The starting design was an antibody Fv set against a bacterial UPF0033 domain-containing protein, with loops from both chains gathered around a mostly helical face of the target.

Target sequence: MSDITPDLELDLRGLLCPMPMVKVSQNISSVPVGGVIRAIATDAGAMADIPAWAKSTGNELLQAEQVDSEYVFLVKRVK

Starting design: VH: DVQLQESGPSLVKPSQTLSLTCSVTGDSSSSDFWSWIRKFPGNRLEYMGFVLASGTKHYNPSLKSRISITRDTSKNQYYLDLNSVTTEDTATYYCANDGPDYWGQGTLVTVSA VL: DIVLTQSPATLSVTPGNSVSLSCRASQSVRDFLHWYQQKSHESPRLLIKYASQRVSGIPSRFSGSGSGTDFTLSINSVETEDFGMYFCQQTLELPFTFGGGTKLEIK

Predicted starting complex, target first:
């Protein structure tokens, strides 16, 4: 578990691919540079989509882990 | 902040392709989610579709066979192509960013013989 | 598609009075419901996101409430600059959809 306090939390449980990634994309500019989004999803596709999105956009994936049936992501806005 | 400006023809003939450009200025480095929305006479809004930097796209099924949204990252521009237009495609077209938080000024496109 | 039904279609109000605008969804959109204002010849302006989160720079007289299928935009003490169209939008399910709008006009 990370000690990072997110600037925005997104509850994306129940959303299916590609919606978890879409929601991170829609919201990344609403946190300040260096700010962190914490996202929680239940669709396993998010474990591929969100990391790939971070890489392709140059944002930093600080954490991606499975906790029980949930997938938790911390994404830092780089620019 | 991000500034968006639509450009393209204001008059298109039926059966032709409507092509619009969204030019993006300002701080767009964090923005990834780009969409097109149109407003018909009578104030009805329709979300047409979006494109992400990753190449992920979604088009409203009502337009699926006629619509294409593309981007040119080197020019910081996004494009709408709508094929085989009819008078029912007459609307004000907006490009938009994020959720959408930022909208362009809109451009009225009239489809008429 | 998720249908958003806004009521009333037109709302006439004297400046200084308060109003409530309704948006009803055909199925739950949770809190993925947003409110926009559009004045004549202007682009839509985002007022409220995620049902109740007022966007920075939006006057405190605007507030949103609701979840699931029933949502309300409230405007306390309407000012002359508030007249125009108001739209709700859902972003839970693709395609994203808008309500038909409520016209707020001077009585």
């Amino acid at each position: 578990m990370s000690d990072i306090t997110p600037d925005l939390e997104l509850d994306l449980r129940g959303l299916l691919c590609p919606m978890p990634m879409v929601k991170v994309s829609q919201n990344i500019s609403s946190v300040p540079v260096g700010g962190v989004i914490r996202a929680i999803a239940t669709d396993a596709g998010a474990m591929a989509d969100i990391p790939a999105w971070a890489k392709s956009t140059g944002n930093e994936l600080l954490q991606a882990e499975q906790v029980d049936s949930e997938y938790v992501f911390l994404v830092k806005r780089v620019k | 902040d991000v500034q968006l400006q639509e450009s393209g023809p204001s008059l298109v003939k039926p059966s032709q392709t409507l092509s619009l450009t969204c030019s993006v200025t300002g701080d767009s480095s964090s923005s990834d989610f780009w969409s097109w929305i149109r407003k018909f006479p009578g104030n009805r809004l329709e979300y047409m579709g979006f494109v992400l930097a990753s190449g992920t796209k979604h088009y409203n099924p009502s337009l699926k066979s006629r619509i294409s949204i593309t981007r040119d990252t080197s020019k910081n521009q996004y494009y709408l192509d709508l094929n085989s237009v009819t008078t029912e495609d007459t609307a004000t077209y907006y490009c938009a960013n994020d959720g959408p938080d930022y909208w362009g000024q809109g451009t009225l496109v009239t489809v008429s013989a | 598609d998720i249908v958003l039904t806004q009521s009333p279609a037109t709302l006439s109000v004297t400046p200084g009075n308060s109003v409530s605008l309704s948006c009803r969804a055909s199925q739950s959109v949770r809190d993925f419901l947003h409110w926009y204002q559009q004045k004549s010849h202007e682009s839509p302006r985002l007022l409220i996101k995620y049902a109740s989160q007022r966007v920075s720079g939006i006057p405190s007289r605007f507030s949103g409430s609701g979840s699931g299928t029933d949502f309300t935009l409230s405007i306390n003490s309407v000012e002359t600059e508030d007249f125009g169209m108001y739209f709700c939008q859902q972003t839970l399910e693709l395609p994203f959809t808008f309500g038909g709008g409520t016209k707020l006009e001077i009585k």

All structures and binding outcomes here were predictions drawn from a modelled interface, not measurements. H: and L: mark the antibody's heavy and light chains, target residues carry no prefix, and numbering runs sequentially along each chain.

The helix bearing Val22, Lys23 and Gln26 lay at the centre. H:Phe33 and H:Phe50 covered Val22, while L:Thr91 hydrogen-bonded to Lys23. On one flank, H:Asp32 bonded to Ser25 and Trp53. On the other, the light chain laid nonpolar side chains against Leu15 and Met19 and paired L:Arg30 with Asp11.

The first round changed H:aspartate 32 to valine in CDR-H1, which was predicted to destabilize the complex greatly. The bonds to Ser25 and Trp53 disappeared and the pose shifted, leaving valine against Met21 and Val22 and costing neighbouring serines their contacts with Arg77 and Lys79. A polar residue here may have helped set the original orientation. The starting design remained the parent sequence.

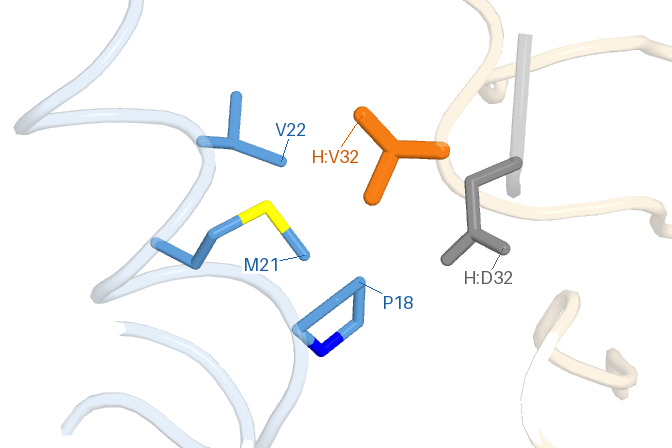
H:aspartate 32 (gray, old binder overlaid on the new pose) to valine (orange), with the target's Pro18, Met21 and Val22 in blue. Throughout, dashed lines are the polar contacts of just the one model drawn; the text follows the consensus of the predictions, so the two can differ.

Round two changed L:threonine 91 to aspartate in CDR-L3, and the modelled interface improved. The residue's backbone still bonded to Lys23, but its side chain now formed a salt bridge with that lysine and a hydrogen bond to Gln26. Pairing the charges apparently outweighed the loss of heavy-chain contacts with Lys79. This became the parent sequence.

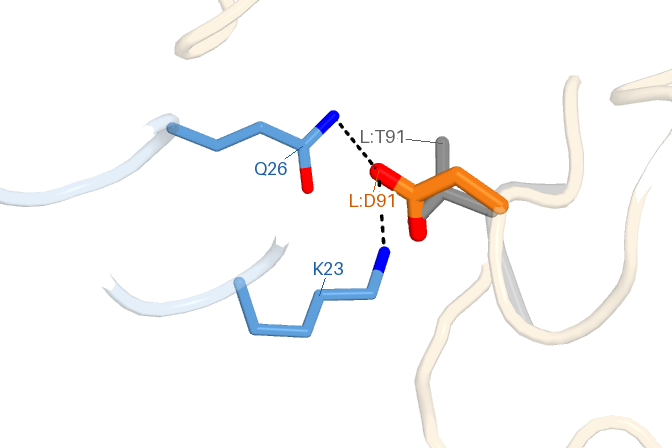
L:threonine 91 to aspartate, beside Lys23 and Gln26.

Next, changing L:aspartate 91 to isoleucine was expected to hurt. Only the backbone bond to Lys23 survived, since a hydrocarbon side chain could offer neither the salt bridge nor the bond to Gln26. That pointed again to the carboxylate, and aspartate stayed.

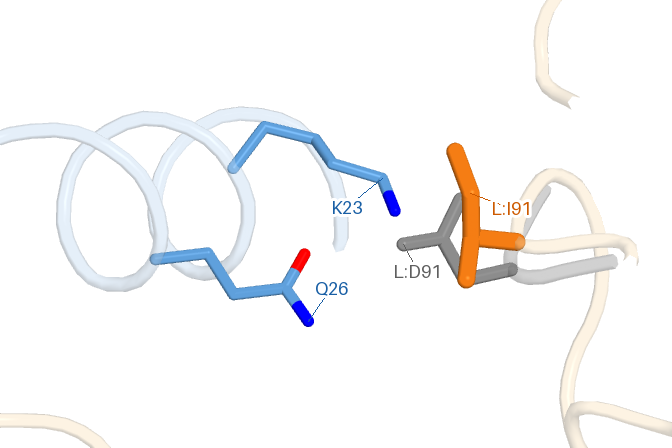
L:aspartate 91 to isoleucine, with Lys23 and Gln26.

In round four, H:threonine 56 to valine left the prediction essentially unchanged. These similarly shaped side chains both rested against Met21 from CDR-H2, suggesting that the hydroxyl mattered little. Threonine was retained.

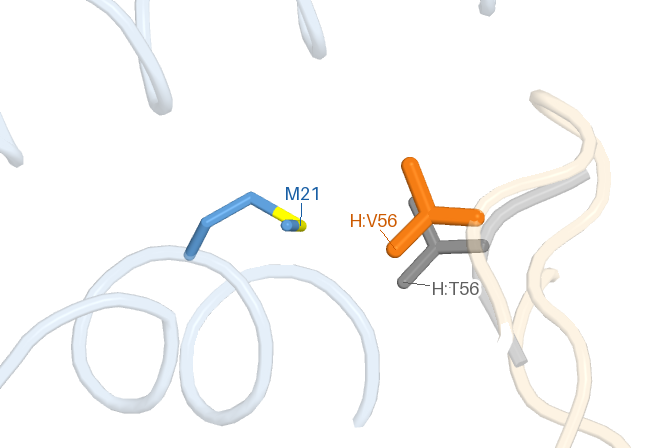
H:threonine 56 to valine, next to Met21.

Round five combined H:aspartate 32 to asparagine, H:aspartate 98 to lysine and L:aspartate 91 to threonine, and the modelled interface deteriorated sharply. Asparagine lay against Ser25, Ile28 and Trp53 but lacked the hydrogen bond to Trp53. In CDR-H3, lysine met Ser29 and Ser30, whereas aspartate had grazed Gln26. Threonine gave up the Lys23 salt bridge, although another appeared between H:Asp27 and Arg77. That reversion probably contributed, but the blame could not be divided, and none of the changes was kept.

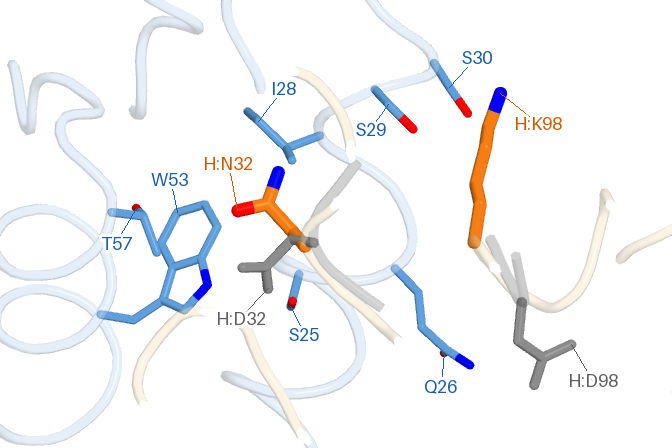
H:aspartate 32 to asparagine and H:aspartate 98 to lysine, among Ser25, Gln26, Ile28, Ser29, Ser30 and Trp53.

Changing H:aspartate 98 to glutamate in round six had a positive predicted effect. Either acid only brushed Gln26. Elsewhere, L:Leu94 gained contact with Pro18, and H:Ser30 lost its packing against Ser29 and Arg77. The contacts did not clearly explain the gain, but glutamate entered the parent sequence.

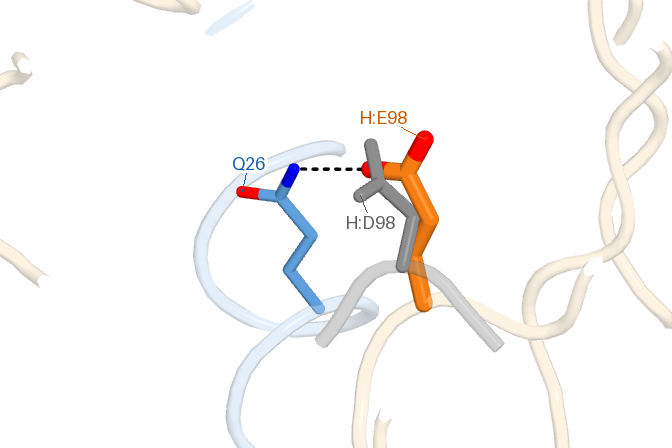
H:aspartate 98 to glutamate, near Gln26.

Round seven brought H:phenylalanine 33 to methionine, H:leucine 52 to phenylalanine and L:glutamate 93 to glutamine, together predicted to stabilize the complex. Methionine kept Val22 but released Gln26, the new ring added Val22 and Trp53 to leucine's contacts with Met21 and Ser25, and the light-chain position had no lasting partner before or after. H:Glu98 now bonded to Ser25, while H:Asp32 lost its bonds to Ser25 and Trp53, so those seemed dispensable in this setting. All three changes went forward, their separate contributions unknown.

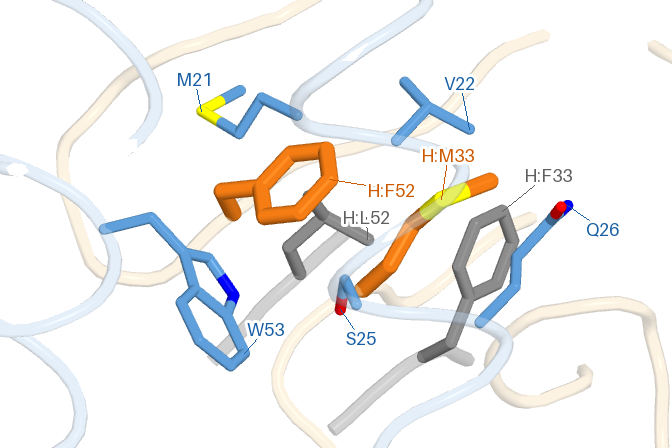
H:leucine 52 to phenylalanine and H:phenylalanine 33 to methionine, with Met21, Val22, Ser25, Gln26 and Trp53.

In round eight, H:glycine 99 to asparagine, H:proline 100 to methionine and L:leucine 92 to isoleucine were jointly expected to help. Where glycine had scarcely reached Gln26, asparagine lay against it and bonded to its backbone. Methionine, like proline, made no sustained contact, and isoleucine took over leucine's place on Leu15. The new bond or altered CDR-H3 flexibility might have been responsible. The parent sequence took all three.

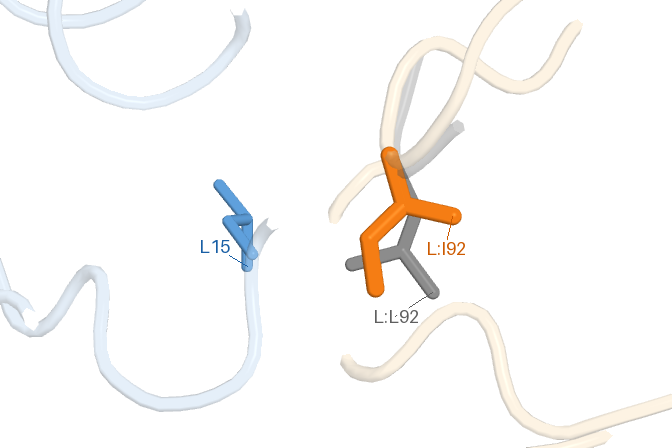
L:leucine 92 to isoleucine, beside Leu15.

Round nine changed L:arginine 30 to histidine in CDR-L1, with a neutral predicted effect. Histidine merely skimmed Arg13 and Leu15, forfeiting the Asp11 salt bridge and the bonds to the backbones of Asp11 and Arg13. Perhaps competition from water made those polar contacts worth little. Arginine stayed.

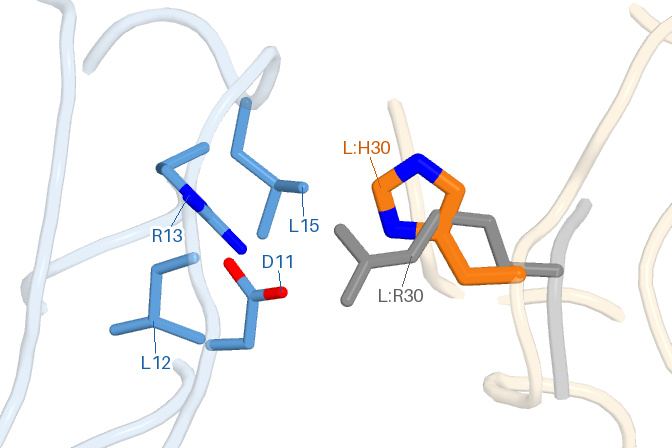
L:arginine 30 to histidine, with Asp11, Leu12, Arg13 and Leu15.

Round ten combined H:phenylalanine 50 to leucine, H:phenylalanine 52 to tyrosine and H:asparagine 99 to leucine, and the predicted effect was negative. H:Leu50 fell short of Val22, tyrosine kept Met21 and Val22 but lost Ser25 and Trp53, and H:Leu99 touched Gln26 without bonding to it. Thinner coverage of the helix was a plausible cause, and the set was dropped.

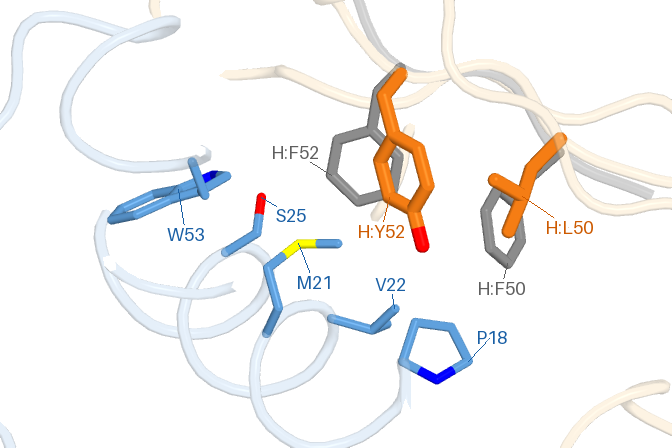
H:phenylalanine 52 to tyrosine and H:phenylalanine 50 to leucine, with Pro18, Met21, Val22, Ser25 and Trp53.

With H:asparagine 99 to histidine in round eleven, the modelled interface held level. Histidine preserved both the packing against Gln26 and the bond to its backbone, and an added bond to Ser29 brought no evident benefit. The parent sequence kept asparagine.

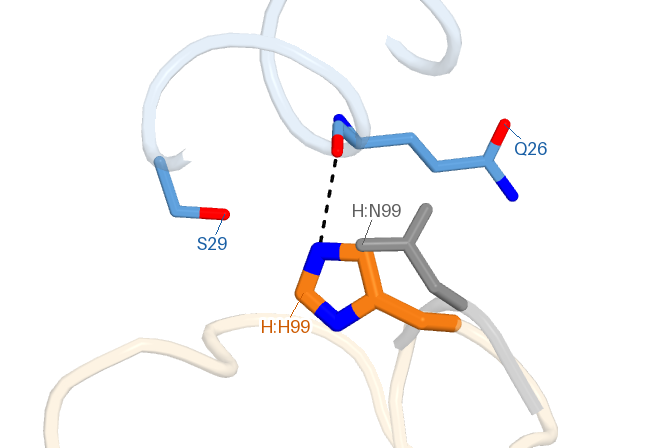
H:asparagine 99 to histidine, near Gln26 and Ser29.

Round twelve, H:phenylalanine 52 to asparagine, was expected neither to help nor to hurt. The ring's broad contact with Met21, Val22, Ser25 and Trp53 dwindled to a glancing touch on Met21. New contacts, including H:Thr56 with Met21 and L:Asp91 with Gln26, may have compensated. Phenylalanine remained, though it appeared less important than its footprint suggested.

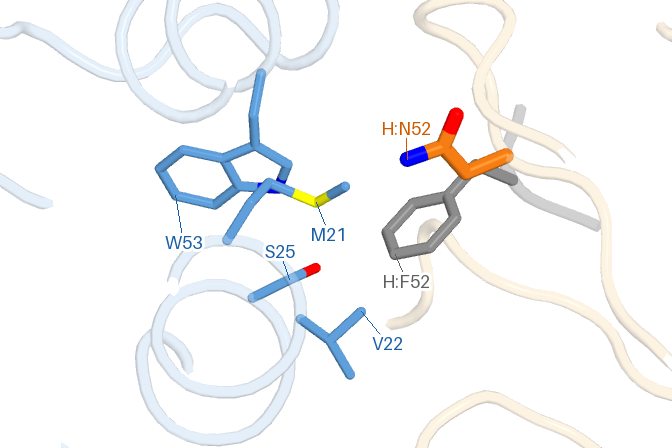
H:phenylalanine 52 to asparagine, with Met21, Val22, Ser25 and Trp53.

Changing H:serine 30 to threonine in round thirteen made little predicted difference. The slightly larger side chain settled against Ser29, which serine had only grazed, but the extra contact seemed too minor to matter. It was not adopted.

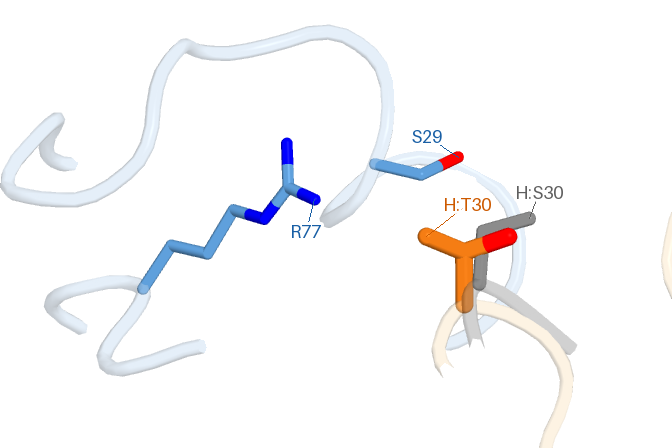
H:serine 30 to threonine, beside Ser29 and Arg77.

Round fourteen joined H:phenylalanine 50 to aspartate, H:phenylalanine 52 to leucine and L:phenylalanine 32 to leucine, and was predicted to destabilize the complex severely. Aspartate lost Val22, and H:Leu52 retained only Met21. L:Leu32 still met Leu15 and Lys23, but the L:Arg30 salt bridge and the L:Asp91 backbone bond vanished. Since removing the H:Phe52 ring alone had been tolerated, a charge near nonpolar Val22 was a likelier culprit, though never tested separately. The parent sequence stood.

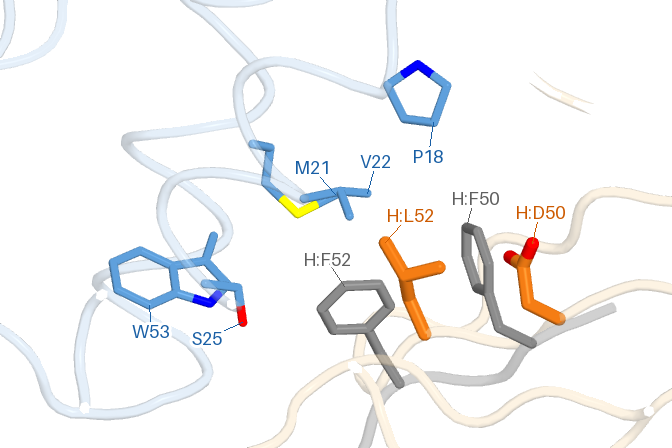
H:phenylalanine 52 to leucine and H:phenylalanine 50 to aspartate, with Pro18, Met21, Val22, Ser25 and Trp53.

In round fifteen, L:tyrosine 50 to aspartate in CDR-L2 left the modelled interface about as favorable as before. The shorter side chain lost the bond to Asn27, perhaps offset by L:Asp91 bonding to Gln26. Tyrosine was kept.

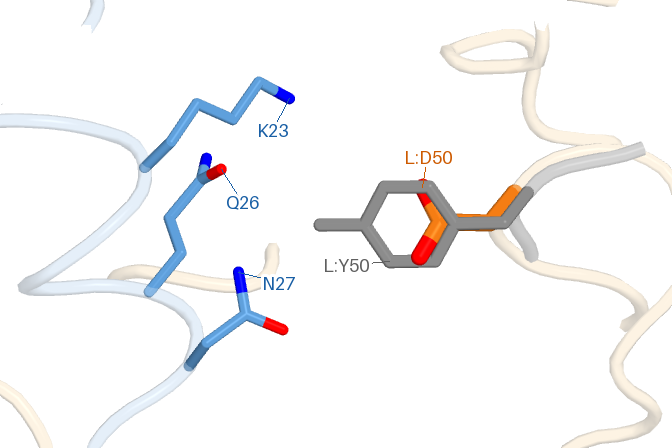
L:tyrosine 50 to aspartate, with Lys23, Gln26 and Asn27.

Round sixteen changed L:glutamine 93 to valine, with no appreciable predicted effect. Glutamine had only flicked past Met19 and valine made no persistent contact, so little seemed at stake. Glutamine stayed.

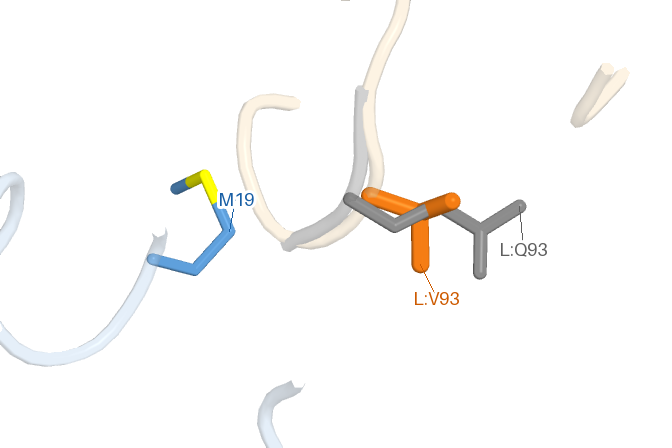
L:glutamine 93 to valine, near Met19.

The best design was therefore the parent sequence from round eight, predicted to form a far more stable complex than the start. It carried H:Met33, H:Phe52, H:Glu98, H:Asn99, H:Met100, L:Asp91, L:Ile92 and L:Gln93.

Final design: VH: DVQLQESGPSLVKPSQTLSLTCSVTGDSSSSDMWSWIRKFPGNRLEYMGFVFASGTKHYNPSLKSRISITRDTSKNQYYLDLNSVTTEDTATYYCANENMDYWGQGTLVTVSA VL: DIVLTQSPATLSVTPGNSVSLSCRASQSVRDFLHWYQQKSHESPRLLIKYASQRVSGIPSRFSGSGSGTDFTLSINSVETEDFGMYFCQQDIQLPFTFGGGTKLEIK

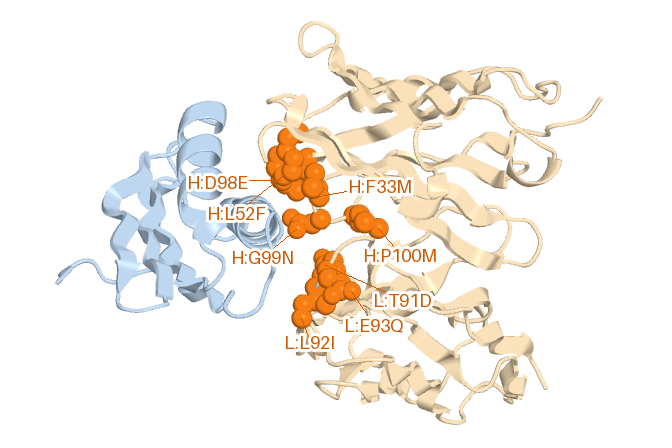
The final complex, with the target pale blue, the binder pale orange and side chains that differ from the start as orange spheres.

Against this target, the predictions most clearly favored aspartate at L:91, opposite Lys23, and glutamate over aspartate at H:98, beside Ser25 and Gln26. The favored design also set a hydrogen-bonding residue at H:99 against Gln26, where asparagine and histidine served equally. Nonpolar side chains completed the interface, with H:33 and H:50 over Val22, L:32 and L:92 over Leu15, and L:94 and L:96 over Met19, though none was tested alone. The single changes tried at H:30, H:52, H:56, L:30, L:50 and L:93 were tolerated, even when conspicuous contacts disappeared. The predictions argued against valine at H:32, against removing the charge at L:91 and, on the evidence of combined changes only, against replacing the aromatic ring at H:50.